Our target is a CHCC-type zinc finger domain-containing protein from Alphaproteobacteria. The site on it is made of loops and short stretches of strand, and it offers charged groups, hydrophobic side chains and exposed backbone.

The target's sequence is: MLECTSLYQNNKGETLEKLPKITNDEGKKRIVISYKKFNCLGASPPHDHPHIYLDMGEKEDIICPYCGTNFEYKA

We start from this helical minibinder of 93 residues: PSGMSFAEASARVADEMRAEGAPEKAVMIVRANGSNVYVQNGGRVDDAMARLLRDRIEETAERSGDKEFAAMKDEILRLADRFIREVRDYMNQ

Predicted structure:
């Protein structure tokens, strides 16, 4: 078993394309997260739906159009 | 063979829907929502699951802002009802 780990954590301290990936293997209607930009997978592979980028913008929640999970922002 | 797992039954039903010409996006939505609701409903494929699945699809159509989803809502709901019925049949054989 091996994994190629991204080493992109340079001196700027910012993650450009390393957004969190979230699964809902527990089937929750609502998941609370501390960020507004992320990728929803729906479930762990191989049961995932097409990976979709979700961005709440100025809102405090967003619903994934594939799995219907309601993601709520809380700092 | 009787008593398929939910995973096997859902995959079988999804393949049948594709073979009959259902839009791929609608099939993926029904399958993903169905899997989510199945776990939420404690692994029981019953009338409560059907109700939860319909409710989740309707809320998503109203609140997600996805125009394709909204345009296909009625077809997604029909496929969801079929999904519940056929998955239950496969699992209970």
């Amino acid at each position: 078993m091996l994994e190629c780990t991204s080493l992109y954590q340079n001196n700027k301290g910012e993650t450009l394309e390393k957004l969190p990936k979230i699964t809902n293997d527990e089937g929750k209607k609502r998941i609370v997260i501390s960020y507004k930009k992320f990728n929803c997978l729906g479930a762990s592979p191989p049961h995932d739906h097409p990976h979709i980028y979700l961005d709440m913008g100025e809102k405090e929640d967003i619903i994934c159009p594939y799995c219907g999970t309601n993601f709520e922002y809380k700092a | 063979p009787s008593g398929m797992s939910f995973a096997e039954a859902s995959a079988r039903v999804a393949d049948e829907m594709r073979a009959e010409g259902a839009p791929e996006k609608a099939v993926m939505i029904v399958r993903a929502n169905g899997s989510n609701v199945y776990v939420q409903n404690g692994g029981r494929v019953d009338d409560a699951m059907a109700r939860l699945l319909r409710d989740r699809i309707e809320e998503t159509a109203e609140r997600s802002g996805d125009k394709e989803f909204a345009a296909m809502k009625d077809e997604i709901l029909r496929l969801a009802d079929r999904f519940i019925r056929e998955v239950r049949d496969y699992m209970n054989q």

Every structure here is a prediction, and every outcome is computed from the modelled interface rather than measured.

The binder's second helix lies against the target's loops around Gly27, His49 and Tyr66. Its third helix follows the strand bearing Asp61 and Ile63, and the residues just beyond it sit by the target's Pro65. Each trial alters the running best, initially this starting design, and is compared with it.

We begin with F69S. The binder's Phe69, in the fourth helix, rests against the target's Pro65. The variant ranks far worse and is set aside. It cannot be placed on the target with confidence. An aromatic ring is a good partner for proline, and a small polar serine probably loses both that contact and some support for the binder's own fold.

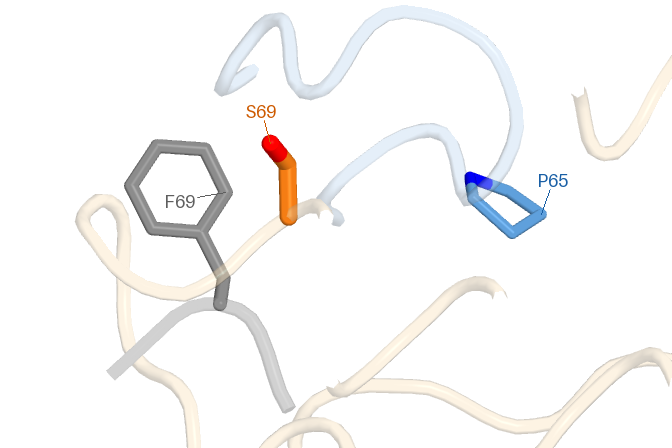
F69S beside the target's Pro65, with the old side chain in gray, the new one in orange and target residues in blue. Each close-up shows one of several predicted models, with close polar atoms joined by dashes; the text goes by what most predictions agree on, which may be fewer bonds.

Next is V39L, in the second helix, where valine touches the target's Glu26 and Gly27. Leucine comes out behind in the prediction, so valine stays. The longer side chain meets Asp25 instead, and the binder's Thr60 loses contact with Pro65. The extra reach may stop the helix from settling against this loop.

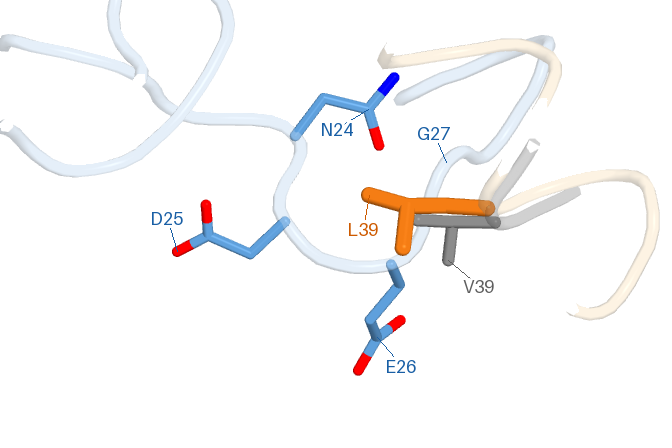
V39L with the target's Asn24, Asp25, Glu26 and Gly27.

R63N takes us to the third helix, where Arg63 forms a salt bridge with the target's Asp61 and lies across Ile63. The variant is a poorer predicted binder, and we keep arginine. No reliable binding mode emerges. Asparagine is short and neutral, so it presumably replaces neither the charge pair nor the packing.

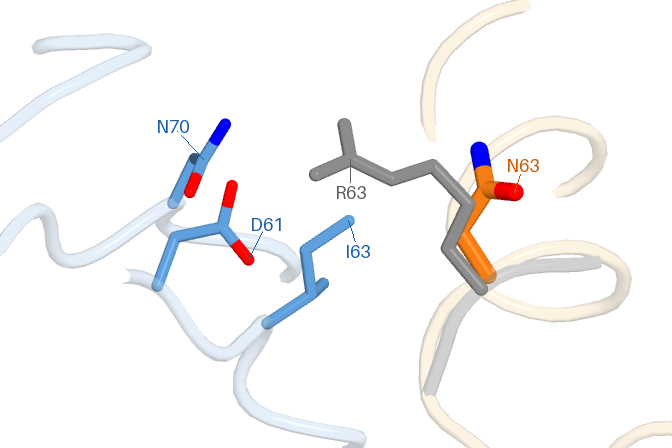
R63N with the target's Asp61, Ile63 and Asn70.

Now consider N33F. In the second helix, Asn33 hydrogen-bonds to the backbone of the target's Tyr66 and touches Cys67. This replacement is predicted to be beneficial and gives a new running best. The ring spreads over Tyr66, Cys67 and Gly68. That broader contact apparently outweighs the loss of asparagine's hydrogen bond, and of another between the binder's Arg56 and the backbone of Cys67.

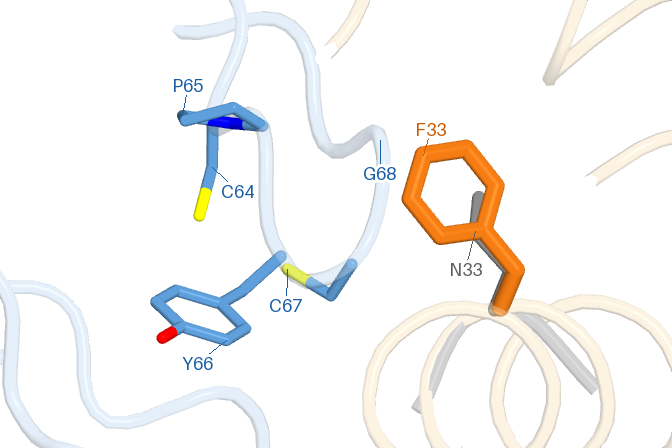
N33F with the target's loop from Cys64 to Gly68.

V39D concerns the valine beside the target's Glu26 and Gly27 again. It ranks far worse and is dropped. The model finds no convincing placement for the binder. A likely cause is that it trades a nonpolar contact for a negative charge next to the acidic Asp25 and Glu26.

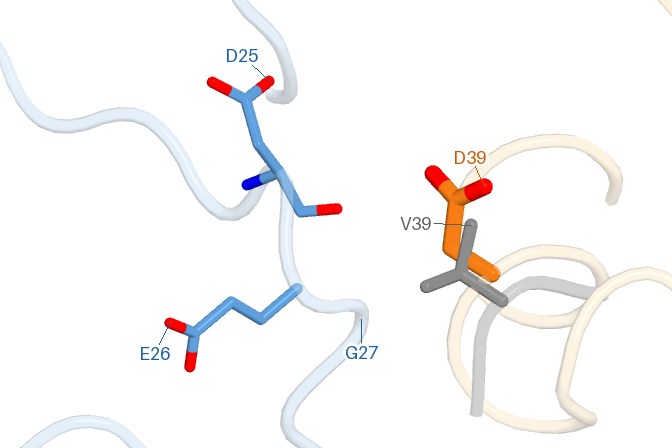
V39D with the target's Asp25, Glu26 and Gly27.

With D66L we move to the binder's loop after the third helix, where Asp66 touches the target's Pro65. The design comes out far behind, and aspartate remains. Leucine still touches Pro65, so the contacts do not explain the result. Aspartate often stabilizes turns and the starts of helices, and it may do so here.

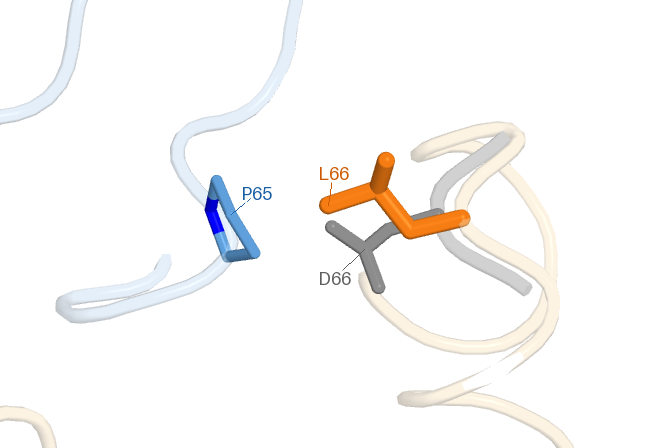
D66L beside the target's Pro65.

K25F/R63Y alters both contacting helices. Lys25 lies against the target's Tyr66, while Arg63 pairs with Asp61 and covers Ile63. The combination is a much poorer predicted binder and is discarded. Its position on the target is uncertain. Losing the salt bridge would fit what we saw with asparagine, but we cannot divide the blame between these replacements.

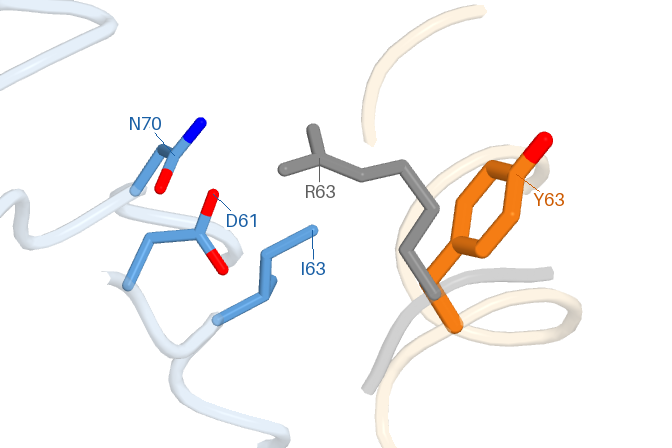
R63Y with the target's Asp61, Ile63 and Asn70.

F33E replaces the ring that covers the target's Tyr66, Cys67 and Gly68. It is predicted to be strongly deleterious, so phenylalanine stays. No dependable complex is modelled. Glutamate offers less nonpolar surface, and its carboxylate cannot donate hydrogen bonds to the loop's carbonyl oxygens, which probably repel it.

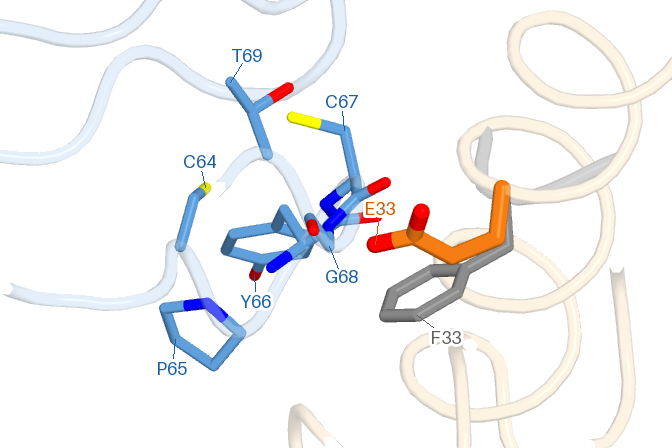
F33E, laid onto the earlier design's pose, with the target's Cys64 to Thr69.

M28E/N36M changes two positions along the second helix. In the running best, Met28 touches the target's Pro50 and Asn36 touches Gly27. This pair ranks far better, and we carry both forward. Glu28 keeps Pro50 and adds Tyr66, while Met36 reaches among Asn24, Gly27, Gly42, Ala43 and Cys67. The binder's Arg31 gains a hydrogen bond to the backbone of Asp48, and its Arg56 bonds to the backbone at Lys28 and Cys67. A flexible methionine filling the space between loops is an appealing explanation, though neither replacement is tested alone.

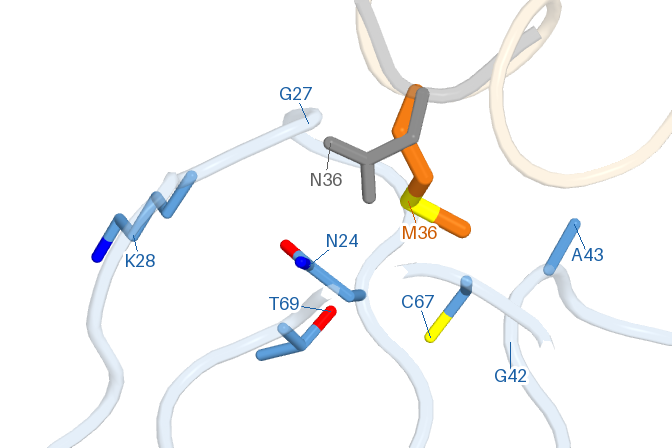
N36M amid the target's Asn24, Gly27, Lys28, Gly42, Ala43, Cys67 and Thr69.

Then comes A32L/M36S. Ala32 sits against the target's His49 and Cys67, and Met36 occupies the space we just described. The variant falls far behind in the prediction and is not kept. Leu32 touches only His49, and Ser36 merely grazes Asn24, Gly27 and Cys67. The binder also loses Glu28's contact with Pro50 and Arg31's bond to Asp48. Crowding at 32, a gap at 36, or both could be responsible.

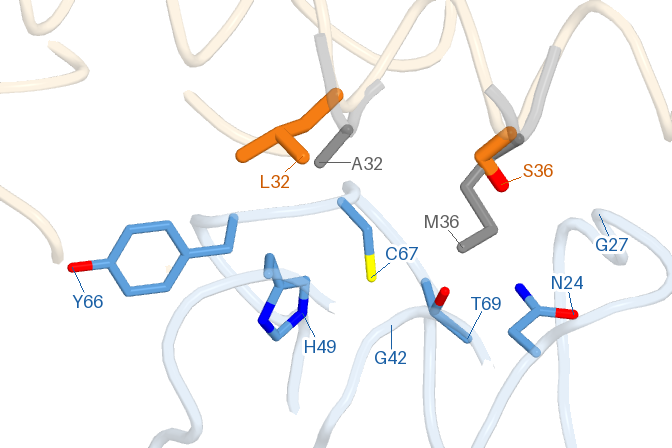
M36S and A32L with the target's Asn24, Gly27, Gly42, His49, Tyr66, Cys67 and Thr69.

I29A shortens a side chain in the second helix that packs against the target's Tyr66. It ranks far worse, and isoleucine stays. Alanine hardly reaches the tyrosine. The binder's Phe33 now touches Pro65, Met36 loses Gly27, and Arg56 rearranges its hydrogen bonds. In this setting, isoleucine seems to help seat the helix.

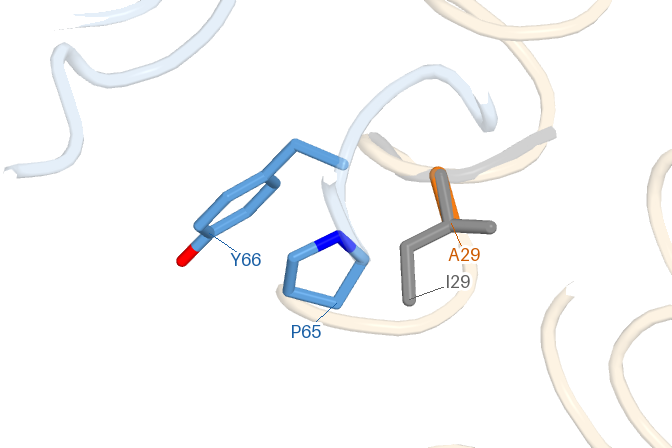
I29A with the target's Pro65 and Tyr66.

R63T revisits the arginine that pairs with the target's Asp61 and lies over Ile63. The result is a much poorer predicted binder, which we leave behind. The docking is again uncertain. Like asparagine and tyrosine, threonine has no positive charge, which suggests that the salt bridge matters.

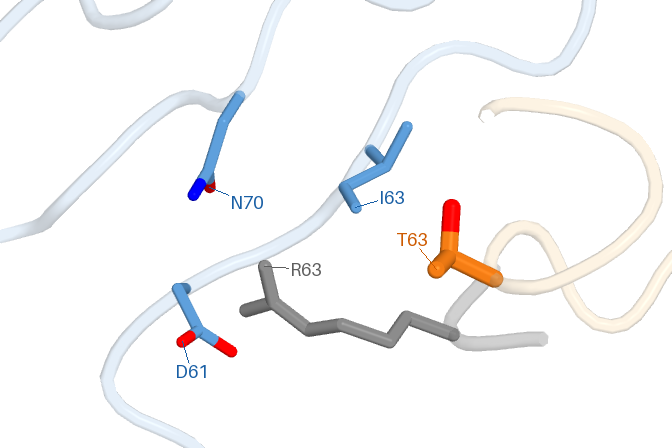
R63T with the target's Asp61, Ile63 and Asn70.

One helical turn away is E59L. The binder's Glu59 forms a salt bridge with the target's Lys29 and also touches Ile63. This replacement is predicted to be strongly deleterious, and glutamate is retained. The model gives no trustworthy arrangement of the two chains. Leucine might suit Ile63, but it leaves Lys29 without its partner, which is the likely cost.

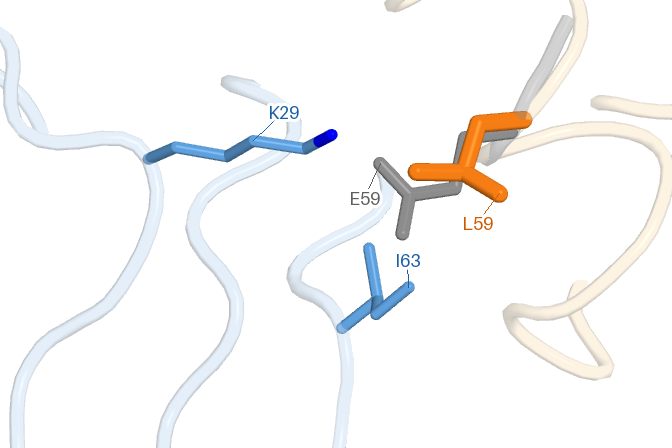
E59L, laid onto the earlier design's pose, with the target's Lys29 and Ile63.

F33K returns to the ring lying over the target's Tyr66, Cys67 and Gly68. Lysine comes out ahead and becomes part of the running best. It hydrogen-bonds to the backbone of Pro65 and Tyr66 while still packing against Cys67. Elsewhere, the binder's Ala32 gains contact with Tyr66 and its Thr60 with Pro65, and Arg63 leaves Ile63 and bonds to Asn70. A long side chain ending in a hydrogen-bond donor appears to suit the carbonyls that glutamate could not satisfy.

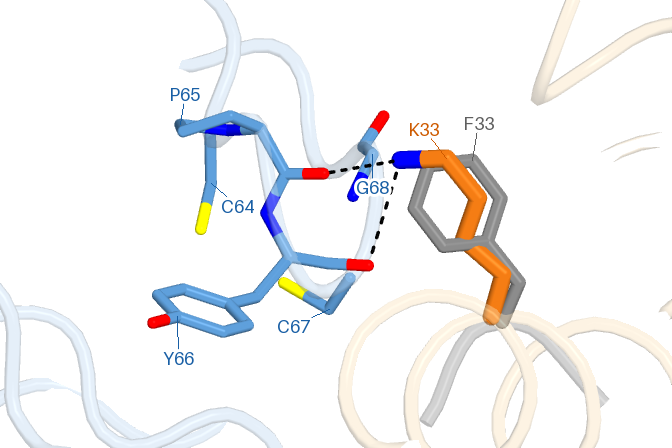
F33K with the target's Cys64, Pro65, Tyr66, Cys67 and Gly68.

K33Q replaces that lysine, with its bonds to the target's Pro65 and Tyr66 and its contact with Cys67. The change is predicted to be neutral, so lysine stays. Glutamine keeps the bond to Tyr66 and the packing on Cys67. A positive charge therefore seems dispensable, provided the side chain has enough reach and can donate a hydrogen bond.

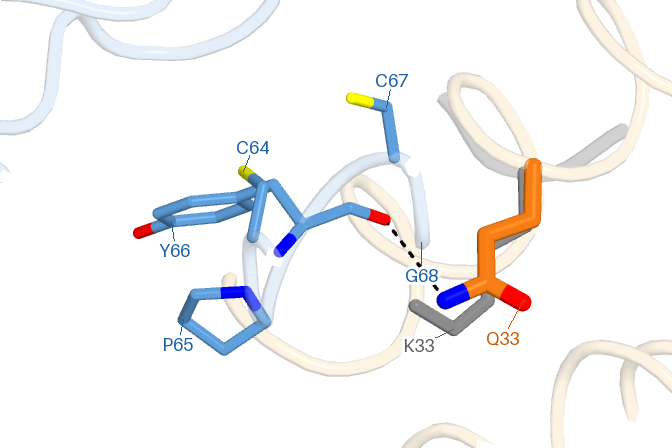
K33Q with the target's loop from Cys64 to Gly68.

V39I adds a methyl group's worth of bulk to the valine touching the target's Glu26 and Gly27. It ranks far worse, and we keep valine. Isoleucine holds those contacts and adds His47. The binder's Phe6 and Ser35 also meet His47, but Arg31 loses its bond to that residue's backbone, and Ala32 loses Cys67. The interface seems to shift, so these added contacts need not mean a better fit. As with leucine, a larger side chain appears hard to accommodate.

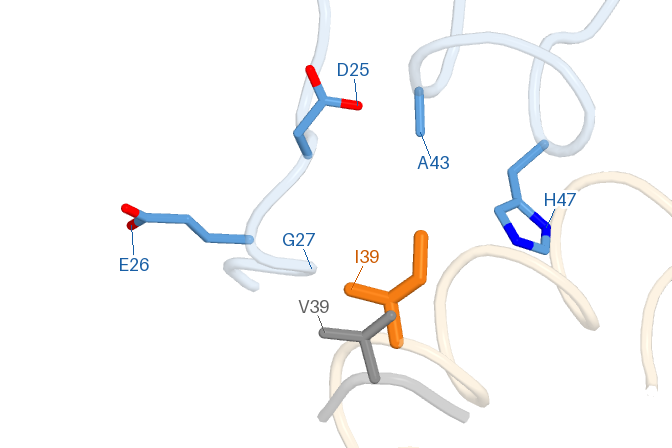
V39I with the target's Asp25, Glu26, Gly27, Ala43 and His47.

In R56D/S64W, Arg56 of the third helix bonds to the backbone of the target's Cys67 and touches Gly68, while Ser64 in the following loop only brushes Ile63. The pair ranks about the same, leaving the running best unchanged. Asp56 forms a salt bridge with Lys29, and Trp64 settles against a hydrophobic patch of Ile52, Leu54, Ile62 and Pro65. Meanwhile, the binder's Lys33 loses its side-chain bonds to the target's backbone. Gains and losses may cancel, but we cannot judge either replacement alone.

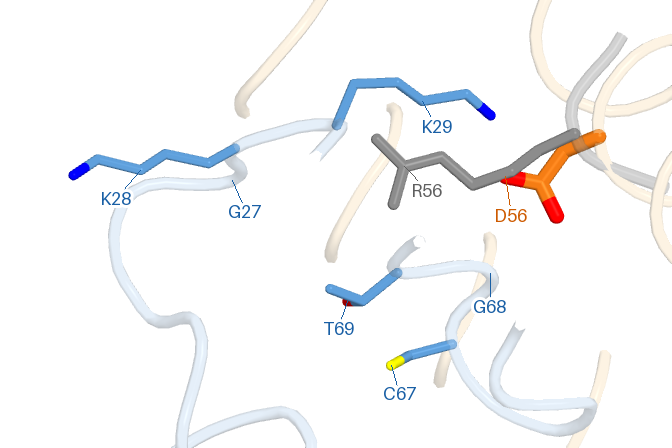
R56D with the target's Gly27, Lys28, Lys29, Cys67, Gly68 and Thr69.

Now I29A is tried with lysine at 33, again trimming the isoleucine that packs against the target's Tyr66. This time the variant is a better predicted binder, and it becomes the running best. Alanine only skims Pro65 and Tyr66, while the binder's Arg63 regains contact with Ile63 and Ser64 settles against it too. The two backgrounds for this replacement differ only at position 33, one helical turn away. Perhaps lysine's hydrogen bonds hold the loop well enough that a smaller neighbour becomes useful, although the contacts do not establish this.

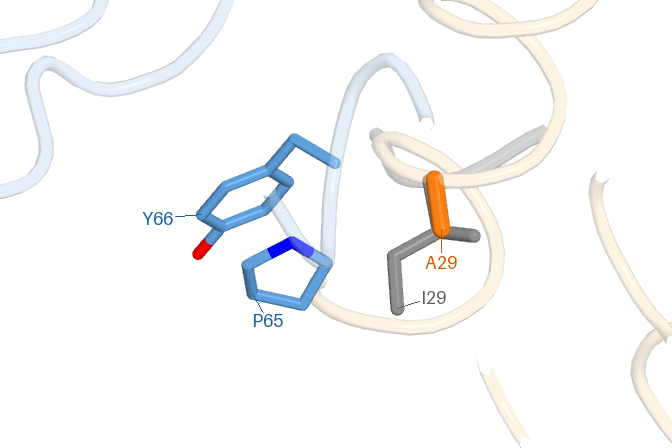
I29A beside the target's Pro65 and Tyr66.

That design is the best overall. It carries M28E/I29A/N33K/N36M, has a confidently modelled interface, and ranks far better than the start.

Its sequence is: PSGMSFAEASARVADEMRAEGAPEKAVEAVRAKGSMVYVQNGGRVDDAMARLLRDRIEETAERSGDKEFAAMKDEILRLADRFIREVRDYMNQ

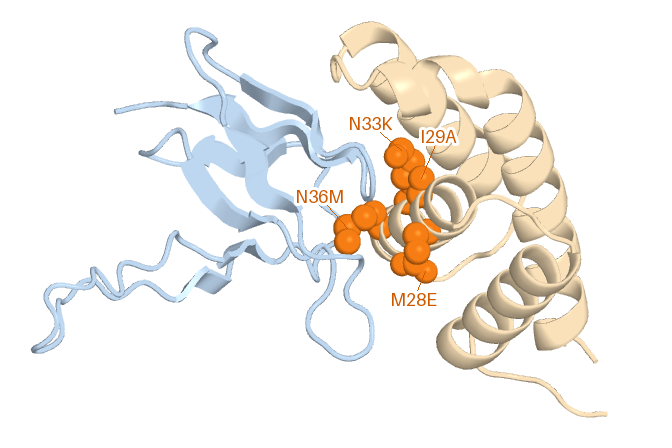
The final complex, with the target in pale blue, the binder in pale orange and the side chains that differ from the start as orange spheres.

So what does this target want? The predictions favor a helix fitted closely to its loop from Pro65 to Cys67. At binder position 33 they favor a long hydrogen-bond donor, lysine or glutamine. Phenylalanine is workable there, and glutamate is to be avoided. Position 29 depends on that choice, with isoleucine preferred beside phenylalanine and alanine beside lysine. Methionine at 36 between the target's loops, glutamate at 28 and a small alanine at 32 belong to the favored arrangement, though their separate contributions are unknown. At 39, valine is preferred to both larger and acidic side chains.

On the third helix, the predictions favor keeping the complementary charges, with Glu59 facing the target's Lys29 and Arg63 facing its Asp61, and avoiding neutral substitutes. The binder's Arg31 and Arg56 add hydrogen bonds to the target's backbone, although Arg56 can be exchanged without predicted loss when Trp64 comes with it. Beyond that helix, the predictions favor keeping Asp66 and the aromatic Phe69, both of which start out beside the target's Pro65.